Side-chain changes in an antibody Fv modelled against a zinc-ribbon 15 domain-containing protein

The target was a zinc-ribbon 15 domain-containing protein, represented by this sequence: MIFIGSIAQGQKDLGFIQTLICKKCGRYSSVSVFMVYTYFSFFFIPLFKWGKKYYAVSNCCQTTFSIPDEIGKAIARGEAVTLREDDLEIVGTSVSYAHCPDCGFLLSSEYTYCPKCGRKL

The starting antibody Fv, its heavy (H:) and light (L:) chains each numbered sequentially, was: VH: EVQLVQSGAEVKKPGASVKVSCKASGYTFTKHDIHWVRQAPGQGLEWIGGIDLEDDFTIYRRKFQGRVTMTADTSTSTVYMELSSLRSEDTAVYYCAREDPGALGYWGQGTLVTVSS VL: DVQVTQSPSSLSASVGDRVTITCRSSQSSSRFKGKDYLSWYLHKPGKAPQLLIYEASNRLSGVPDRFSGSGSGTDFTLTISSLQPEDFATYYCMQDLYARFTFGQGTKVEIK

Folding the sequences together gives this model.
């Protein structure tokens, strides 16, 4: 069987903005919260999505932070949420990649391989 | 084959409520959001809201907040949209549609709701 | 709220003409990963809308290649390179931003 499918990444801007002192650079700025998901397409037809993860991106230095799933879901539902410093973890600050080095796909720490290109991580 | 089959036309009085159903088939029901879109006579398409079936929450366009409720029954793969406090300007064809990452890829046949005194 | 404006509101064209419809949003799509969640639809009276283009420029499988989408940020274009009899319809753009969908007001393409 010839495999004619692709793995892609989609996002939704949740319209949430909060001013804060940026954990990375120390400036007074804001973060915007996004939901990122992975989807599979077959013959260029999107079939299903999975792997919903929530991120905050700072306006000052464009640092990507992961946020807990339950907080991200609350933001997505439109609930009143205040992000705390402990809720924000800088993506890729240790030895882990934030983005796949080969294709740029946004990675979760749980991935062993890039879902888009198959690179071992 | 993905199909969305909606309930039949409705005639309602101002102040009443209407509940339109949308039965999905041909795919895993909970893996795709369902949205509702309407078109009033002589008007364009207007998004009403959507339901996330995997995480079980809704997002409504602000002008409908407080008047619309979207629910689902996973045992029948059916989504419902209920619109209350109907006005004559709510006369429209109402469509359900399946989201395919950031777009509406599959649509129901539409349900005409007429609000008249 | 996001405002999405199409231009023109209507146009008259003949079979074989090149048709261009523009869509402008009051706000750019997300800066995150630079994707534009803008889609184009064809709508005929008595039928459900039909998705043509997703993510600004990706043609859905089964859509004729005379349809193309382009643009980024706030400005987007649908082009029909050689209009066919079945293409006389109303066309809508739609933006997915802030987990909400916003349609343009539509562009009616009529036979001259």
């Amino acid at each position: 069987m010839i495999f004619i499918g692709s793995i892609a990444q989609g996002q939704k801007d949740l319209g949430f903005i909060q001013t804060l002192i940026c954990k990375k650079c120390g400036r007074y700025s804001s973060v915007s919260v996004f939901m990122v998901y992975t989807y599979f397409s077959f013959f260029f037809i999107p079939l299903f999505k999975w792997g919903k993860k929530y991120y905050a991106v700072s306006n000052c230095c464009q640092t990507t932070f992961s946020i807990p799933d339950e907080i991200g879901k609350a933001i997505a539902r439109g609930e009143a949420v205040t992000l705390r410093e402990d809720d924000l973890e800088i993506v890729g600050t240790s030895v882990s990649y934030a983005h796949c080095p080969d294709c740029g796909f946004l990675l979760s720490s749980e991935y062993t391989y890039c879902p888009k290109c198959g690179r071992k991580l | 084959e993905v199909q969305l089959v909606q309930s039949g036309a409705e005639v309602k009085k101002p102040g009443a409520s209407v509940k339109v159903s949308c039965k999905a088939s041909g795919y895993t029901f909970t893996k795709h959001d369902i949205h509702w879109v309407r078109q009033a006579p002589g008007q364009g398409l207007e998004w009403i809201g959507g339901i996330d079936l995997e995480d079980d929450f809704t997002i409504y366009r602000r002008k409908f907040q407080g008047r619309v409720t979207m629910t689902a029954d996973t045992s029948t793969s059916t989504v419902y949209m209920e619109l209350s406090s109907l006005r004559s300007e709510d006369t429209a064809v109402y469509y359900c549609a399946r989201e395919d990452p950031g777009a509406l890829g599959y649509w129901g046949q539409g349900t005409l709701v007429t609000v008249s005194s | 709220d996001v405002q999405v404006t199409q231009s023109p509101s209507s146009l008259s064209a003949s079979v074989g003409d090149r048709v261009t419809i523009t869509c402008r949003s009051s706000q750019s799509s997300s800066r995150f990963k630079g994707k534009d969640y803008l889609s184009w639809y064809l709508h005929k009276p008595g039928k459900a809308p039909q998705l043509l283009i997703y993510e600004a420029s990706n043609r859905l499988s089964g859509v004729p290649d005379r349809f193309s989408g382009s643009g980024s940020g706030t400005d987007f274009t649908l082009t029909i390179s050689s209009l066919q009899p079945e293409d006389f319809a109303t066309y809508y753009c739609m933006q997915d931003l802030y987990a909400r969908f916003t349609f343009g007001q539509g562009t009616k393409v009529e036979i001259k």

Binding was never measured, and every structure and effect described here came from a computational prediction.

The first variant combined L:Ser30→Arg, L:Ser61→Glu and L:Tyr98→Arg, and it ranked worse than the starting design, its parent sequence. In the parent, L:Ser30 of CDR-L1 grazed target Gln11, and L:Ser61 of CDR-L2 rested on target Ile45. L:Tyr98 of CDR-L3 lay against target Asp13 and Gly15 and formed a main-chain hydrogen bond with the former. The variant could not be placed reliably on the target, so none of the new charges could be singled out.

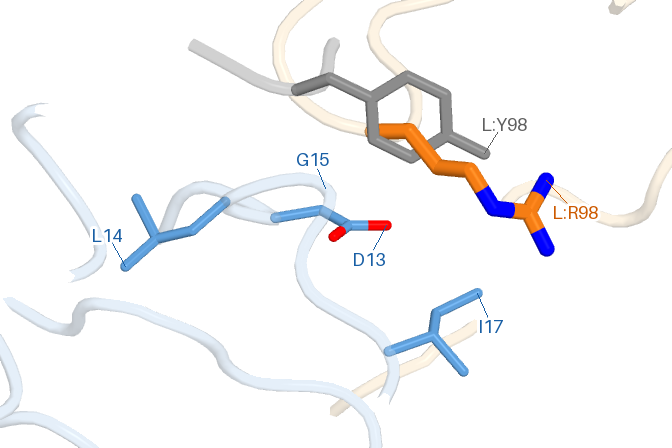
L:Tyr98→Arg beside target Asp13, Leu14 and Gly15, with the old side chain in gray, the new one in orange and target residues in blue. In every panel, a dashed line is a polar contact in that particular model; the text goes by what most predictions agree on, which may be fewer bonds.

H:Asp55→Gly with L:Lys35→Leu came out behind in the prediction. H:Asp55, in CDR-H2, had formed salt bridges with target Lys52 and Lys73, while L:Lys35, in CDR-L1, had donated a hydrogen bond to the backbone of target Gln9. Neither replacement had a side chain capable of those interactions. That was a plausible cause, although the modelled complex was too uncertain to confirm it.

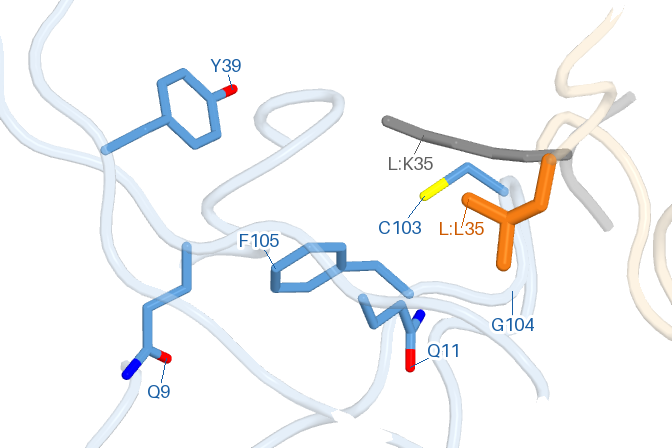
L:Lys35→Leu near target Gln9, Gln11 and Tyr39.

With the single change L:Lys33→Ile, predicted affinity was far higher. The lysine in CDR-L1 had only brushed target Gln11. Isoleucine packed against target Gln11 and Val36, and its backbone hydrogen-bonded to that glutamine. The neighbouring L:Phe32 also gained contact with target Tyr55 and Thr64. A compact hydrophobic side chain probably let the loop settle onto these target strands, outweighing the loss of the salt bridge between H:Asp55 and target Lys73. This variant became the parent sequence.

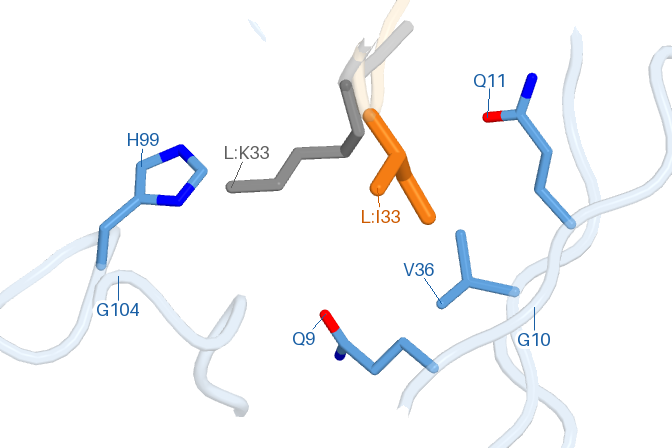
L:Lys33→Ile with target Gln9, Gly10, Gln11 and Val36.

At the adjacent position, L:Phe32→Ile ranked far worse than the new parent. The phenyl ring had spanned a largely hydrophobic patch formed by target Phe34, Val36, Tyr55, Val57, Thr64 and Leu106. Isoleucine retained only Phe34, Tyr55 and Val57 of that patch, adding a backbone hydrogen bond to target His99. The Fv also shifted, and H:Asp52 and H:Glu54 lost their salt bridges to target Lys52. Hydrophobicity alone was apparently insufficient here without the breadth of the ring.

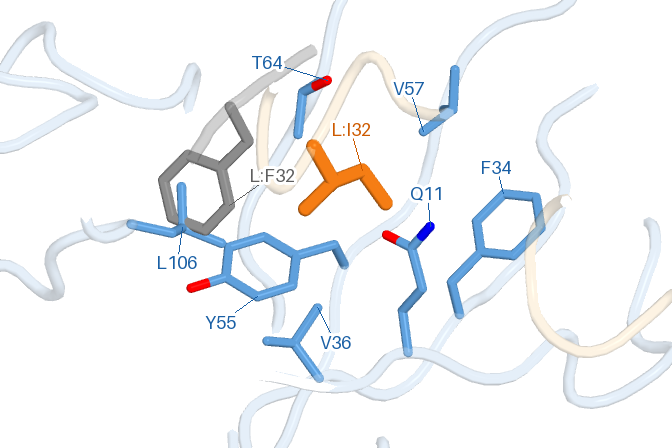
L:Phe32→Ile among target Phe34, Val36, Tyr55, Val57, Thr64 and Leu106.

A variant carrying H:Phe57→Ile, L:Arg31→Thr and L:Ser61→Ile outperformed the parent sequence in silico. In CDR-H2, H:Ile57 lay against the helical target residues Ala76 and Arg77, as phenylalanine had. L:Ile61 contacted target Phe44, whereas serine had touched target Ile45 and hydrogen-bonded to the backbone of target Phe43. In CDR-L1, L:Thr31 made no lasting contact, giving up the arginine's hydrogen bonds to target Gln11, Ser32 and Asn59 and its packing against target Phe34.

Elsewhere, the backbone of L:Ser30 now bonded to target Gln11 and H:Asp55 regained target Lys73, while L:Glu55 lost a hydrogen bond to target Tyr39. A nonpolar residue at L:61 may have suited the hydrophobic target loop, but the contributions could not be separated. All three changes were carried forward.

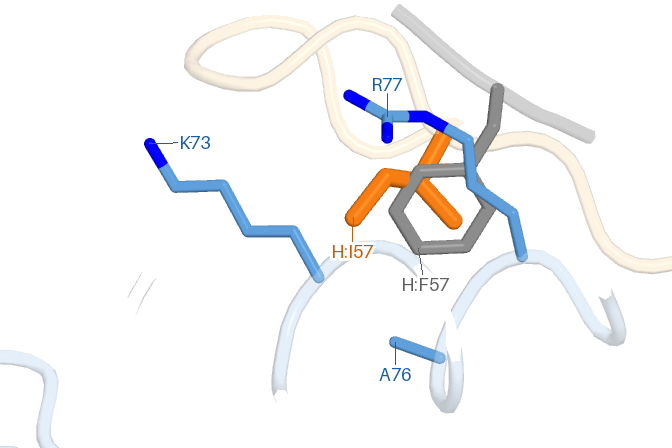
H:Phe57→Ile beside target Lys73, Ala76 and Arg77.

Together, H:Glu99→Trp, H:Pro101→Ile and L:Ile33→Thr gave a much lower predicted affinity. In CDR-H3, tryptophan exchanged the glutamate's salt bridge to target Lys12 for packing against target Lys12, Tyr37 and Lys49, and L:Asp96 lost its bridge to Lys12 as well. H:Ile101 kept the proline's contacts with target Tyr37, Tyr39 and Pro46. L:Thr33 preserved the backbone bond to target Gln11 but no longer reached target Val36. Both the lost nonpolar contact and the disturbed charge pairing may have mattered, even though H:Asp33 gained a bridge to target Lys12.

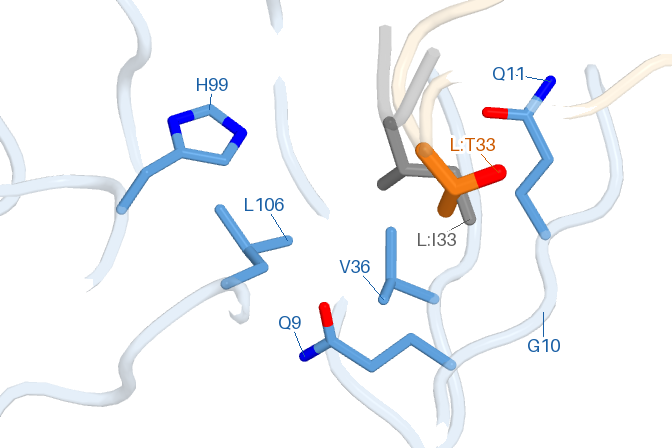
L:Ile33→Thr with target Gln9, Gly10, Gln11 and Val36.

On its own, H:Ile59→Asp came out far behind in the prediction. This CDR-H2 isoleucine had made only glancing contact with target Ala76, and aspartate found no stable partner. L:Leu97 also lost its packing against target Asp13. These small differences did not explain so large an effect.

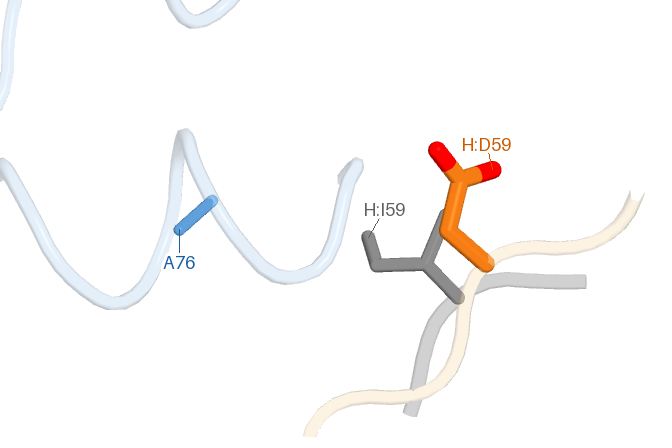
H:Ile59→Asp near target Ala76.

The pair H:Asp52→Trp and L:Ile33→Tyr underperformed in silico by a wide margin. Tryptophan in CDR-H2 lay against target Lys12, Met35 and Ala76 but gave up the aspartate's salt bridge to target Lys52. H:Asp33 picked up that lysine, while H:Glu54 lost it and H:Asp55 lost target Lys73. L:Tyr33 merely skimmed the surface where isoleucine had packed, without the backbone bond to target Gln11. Either aromatic residue may have been too bulky for its site.

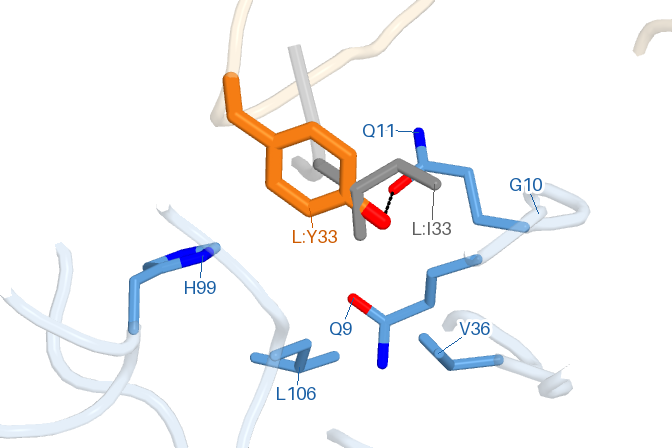
L:Ile33→Tyr near target Gln9, Gln11, Val36, His99 and Leu106.

When H:Asp33→Asn, H:Asp52→Leu and L:Ser30→Arg were combined, the design ranked far worse. In the parent sequence, H:Asp33 of CDR-H1 paired with target Lys49, and H:Asp52 with target Lys52. L:Ser30 sat against target Asp13 and Phe34, its backbone bonded to target Gln11. No dependable arrangement of the complex emerged, so the removal of complementary charge and crowding by arginine both remained possible causes.

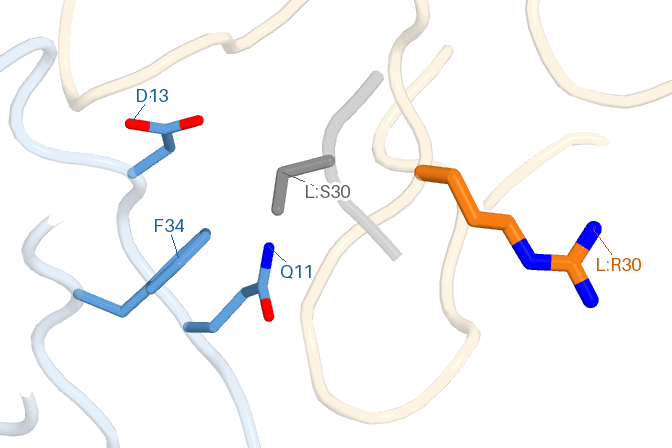
L:Ser30→Arg overlaid on the parent complex, with target Gln11, Asp13 and Phe34.

For L:Glu55→Trp with L:Leu97→Asn, predicted affinity was far lower. The CDR-L2 glutamate had been in marginal contact with target Tyr39, and the CDR-L3 leucine had leaned on target Asp13. The variant added bulk at the first site and polarity at the second, but its position on the target was too doubtful to show which was responsible.

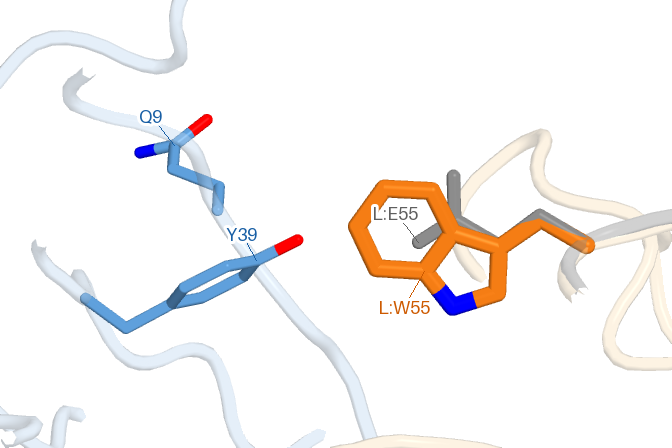
L:Glu55→Trp overlaid on the parent complex, with target Gln9 and Tyr39.

L:Ser30→Glu, made alone, ranked worse than the parent sequence. Glutamate kept none of the serine's contacts with target Gln11, Asp13 and Phe34, although L:Thr31 now touched the glutamine. Repulsion from target Asp13 was conceivable. However, both variants with arginine here had also fallen behind, albeit alongside other changes, so a preference for a small side chain fitted the series more simply.

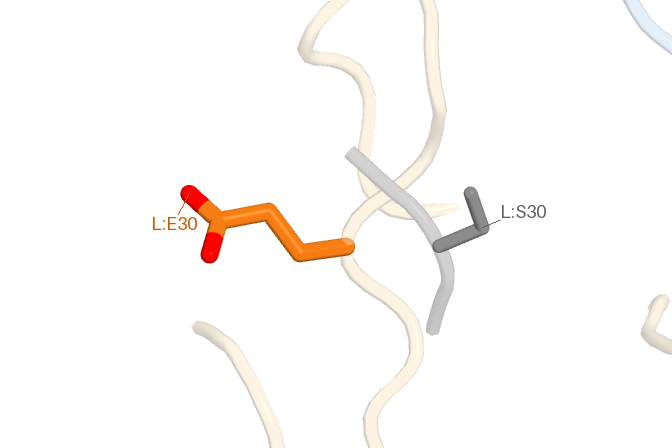
L:Ser30→Glu, with no target residue close enough to be drawn.

Two changes in CDR-L3, L:Asp96→Trp and L:Tyr98→Gln, together came out far behind in the prediction. L:Asp96 had formed a salt bridge with target Lys12, which the bulky, uncharged tryptophan could not reproduce. L:Tyr98 had covered target Asp13 and Gly15, and glutamine offered less flat surface for such packing. The complex could not be modelled with confidence, so the lost charge and the lost ring were only suspected causes.

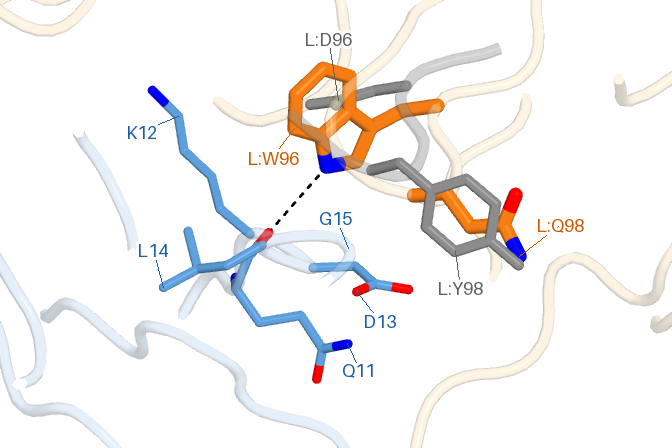
L:Asp96→Trp and L:Tyr98→Gln near target Lys12, Asp13, Leu14 and Gly15.

H:Pro101→Val together with L:Thr31→Arg ranked better than the parent sequence. Like proline, valine rested against target Tyr37, Tyr39 and Pro46. Where threonine had lacked a steady partner, the restored arginine formed a salt bridge with target Asp13, hydrogen-bonded to target Ser32 and lay against target Phe34. Its backbone and that of L:Gly34 bonded to target Gln11, while that of L:Ser30 let go. The contacts pointed toward arginine as the source of the gain, but it was not tested alone, and an earlier variant had improved while losing it. Both changes entered the parent sequence.

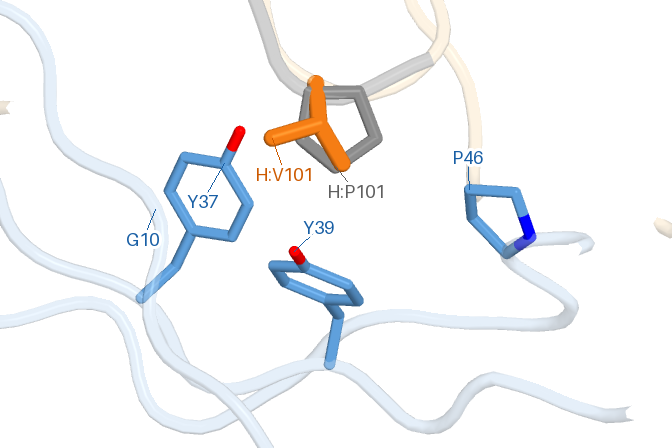
H:Pro101→Val with target Tyr37, Tyr39 and Pro46.

The combination of H:Lys31→Gln and L:Phe101→Asn left predicted affinity essentially unchanged. The CDR-H1 lysine had scarcely reached target Lys49, whereas glutamine bonded to its backbone and contacted target Phe48. In CDR-L3, asparagine lost the phenylalanine's faint contact with target Lys12, and in CDR-L1, L:Gly34 no longer bonded to target Gln11. Gains and losses may have cancelled, and neither change was kept.

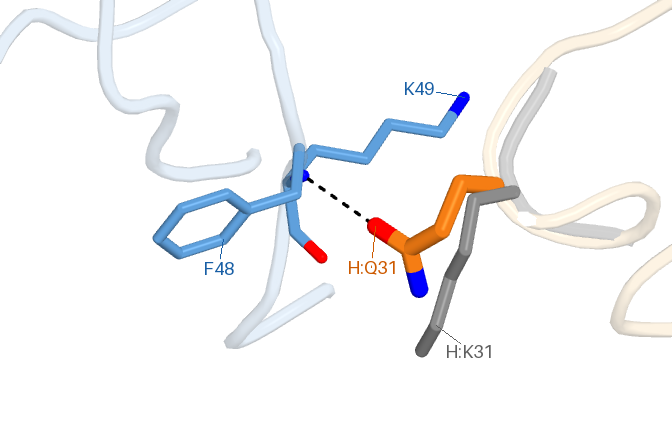
H:Lys31→Gln beside target Phe48 and Lys49.

The best design overall carried H:Phe57→Ile, H:Pro101→Val, L:Lys33→Ile and L:Ser61→Ile. It ranked far better than the start and had a confidently predicted interface. Its sequence was: VH: EVQLVQSGAEVKKPGASVKVSCKASGYTFTKHDIHWVRQAPGQGLEWIGGIDLEDDITIYRRKFQGRVTMTADTSTSTVYMELSSLRSEDTAVYYCAREDVGALGYWGQGTLVTVSS VL: DVQVTQSPSSLSASVGDRVTITCRSSQSSSRFIGKDYLSWYLHKPGKAPQLLIYEASNRLIGVPDRFSGSGSGTDFTLTISSLQPEDFATYYCMQDLYARFTFGQGTKVEIK

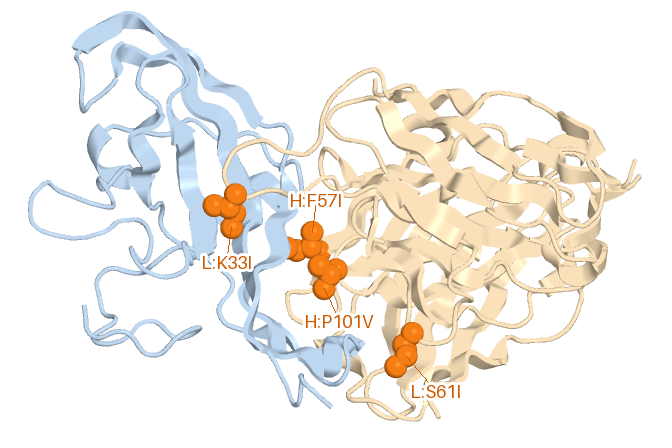
The whole final complex, with the target in pale blue, the binder in pale orange and side chains that differ from the start as orange spheres.

The predictions most clearly favored a CDR-L1 fitted to the target strands around Gln11, Phe34 and Val36, with an aromatic ring at L:32, a compact hydrophobic side chain at L:33 and a small residue at L:30. They also favored acidic residues facing the target's lysines: H:Glu99 and L:Asp96 at Lys12, H:Asp33 at Lys49, and H:Asp52, H:Glu54 and H:Asp55 around Lys52 and Lys73. Support for these came from modelled contacts and combined changes, as it did for arginine at L:31, tyrosine at L:98 and aliphatic residues at H:57, H:101 and L:61. The predictions disfavored aspartate at H:59, long charged side chains at L:30 or L:33, loss of the L:Phe32 ring, and variants that traded the lysine-facing acids for neutral or bulky residues.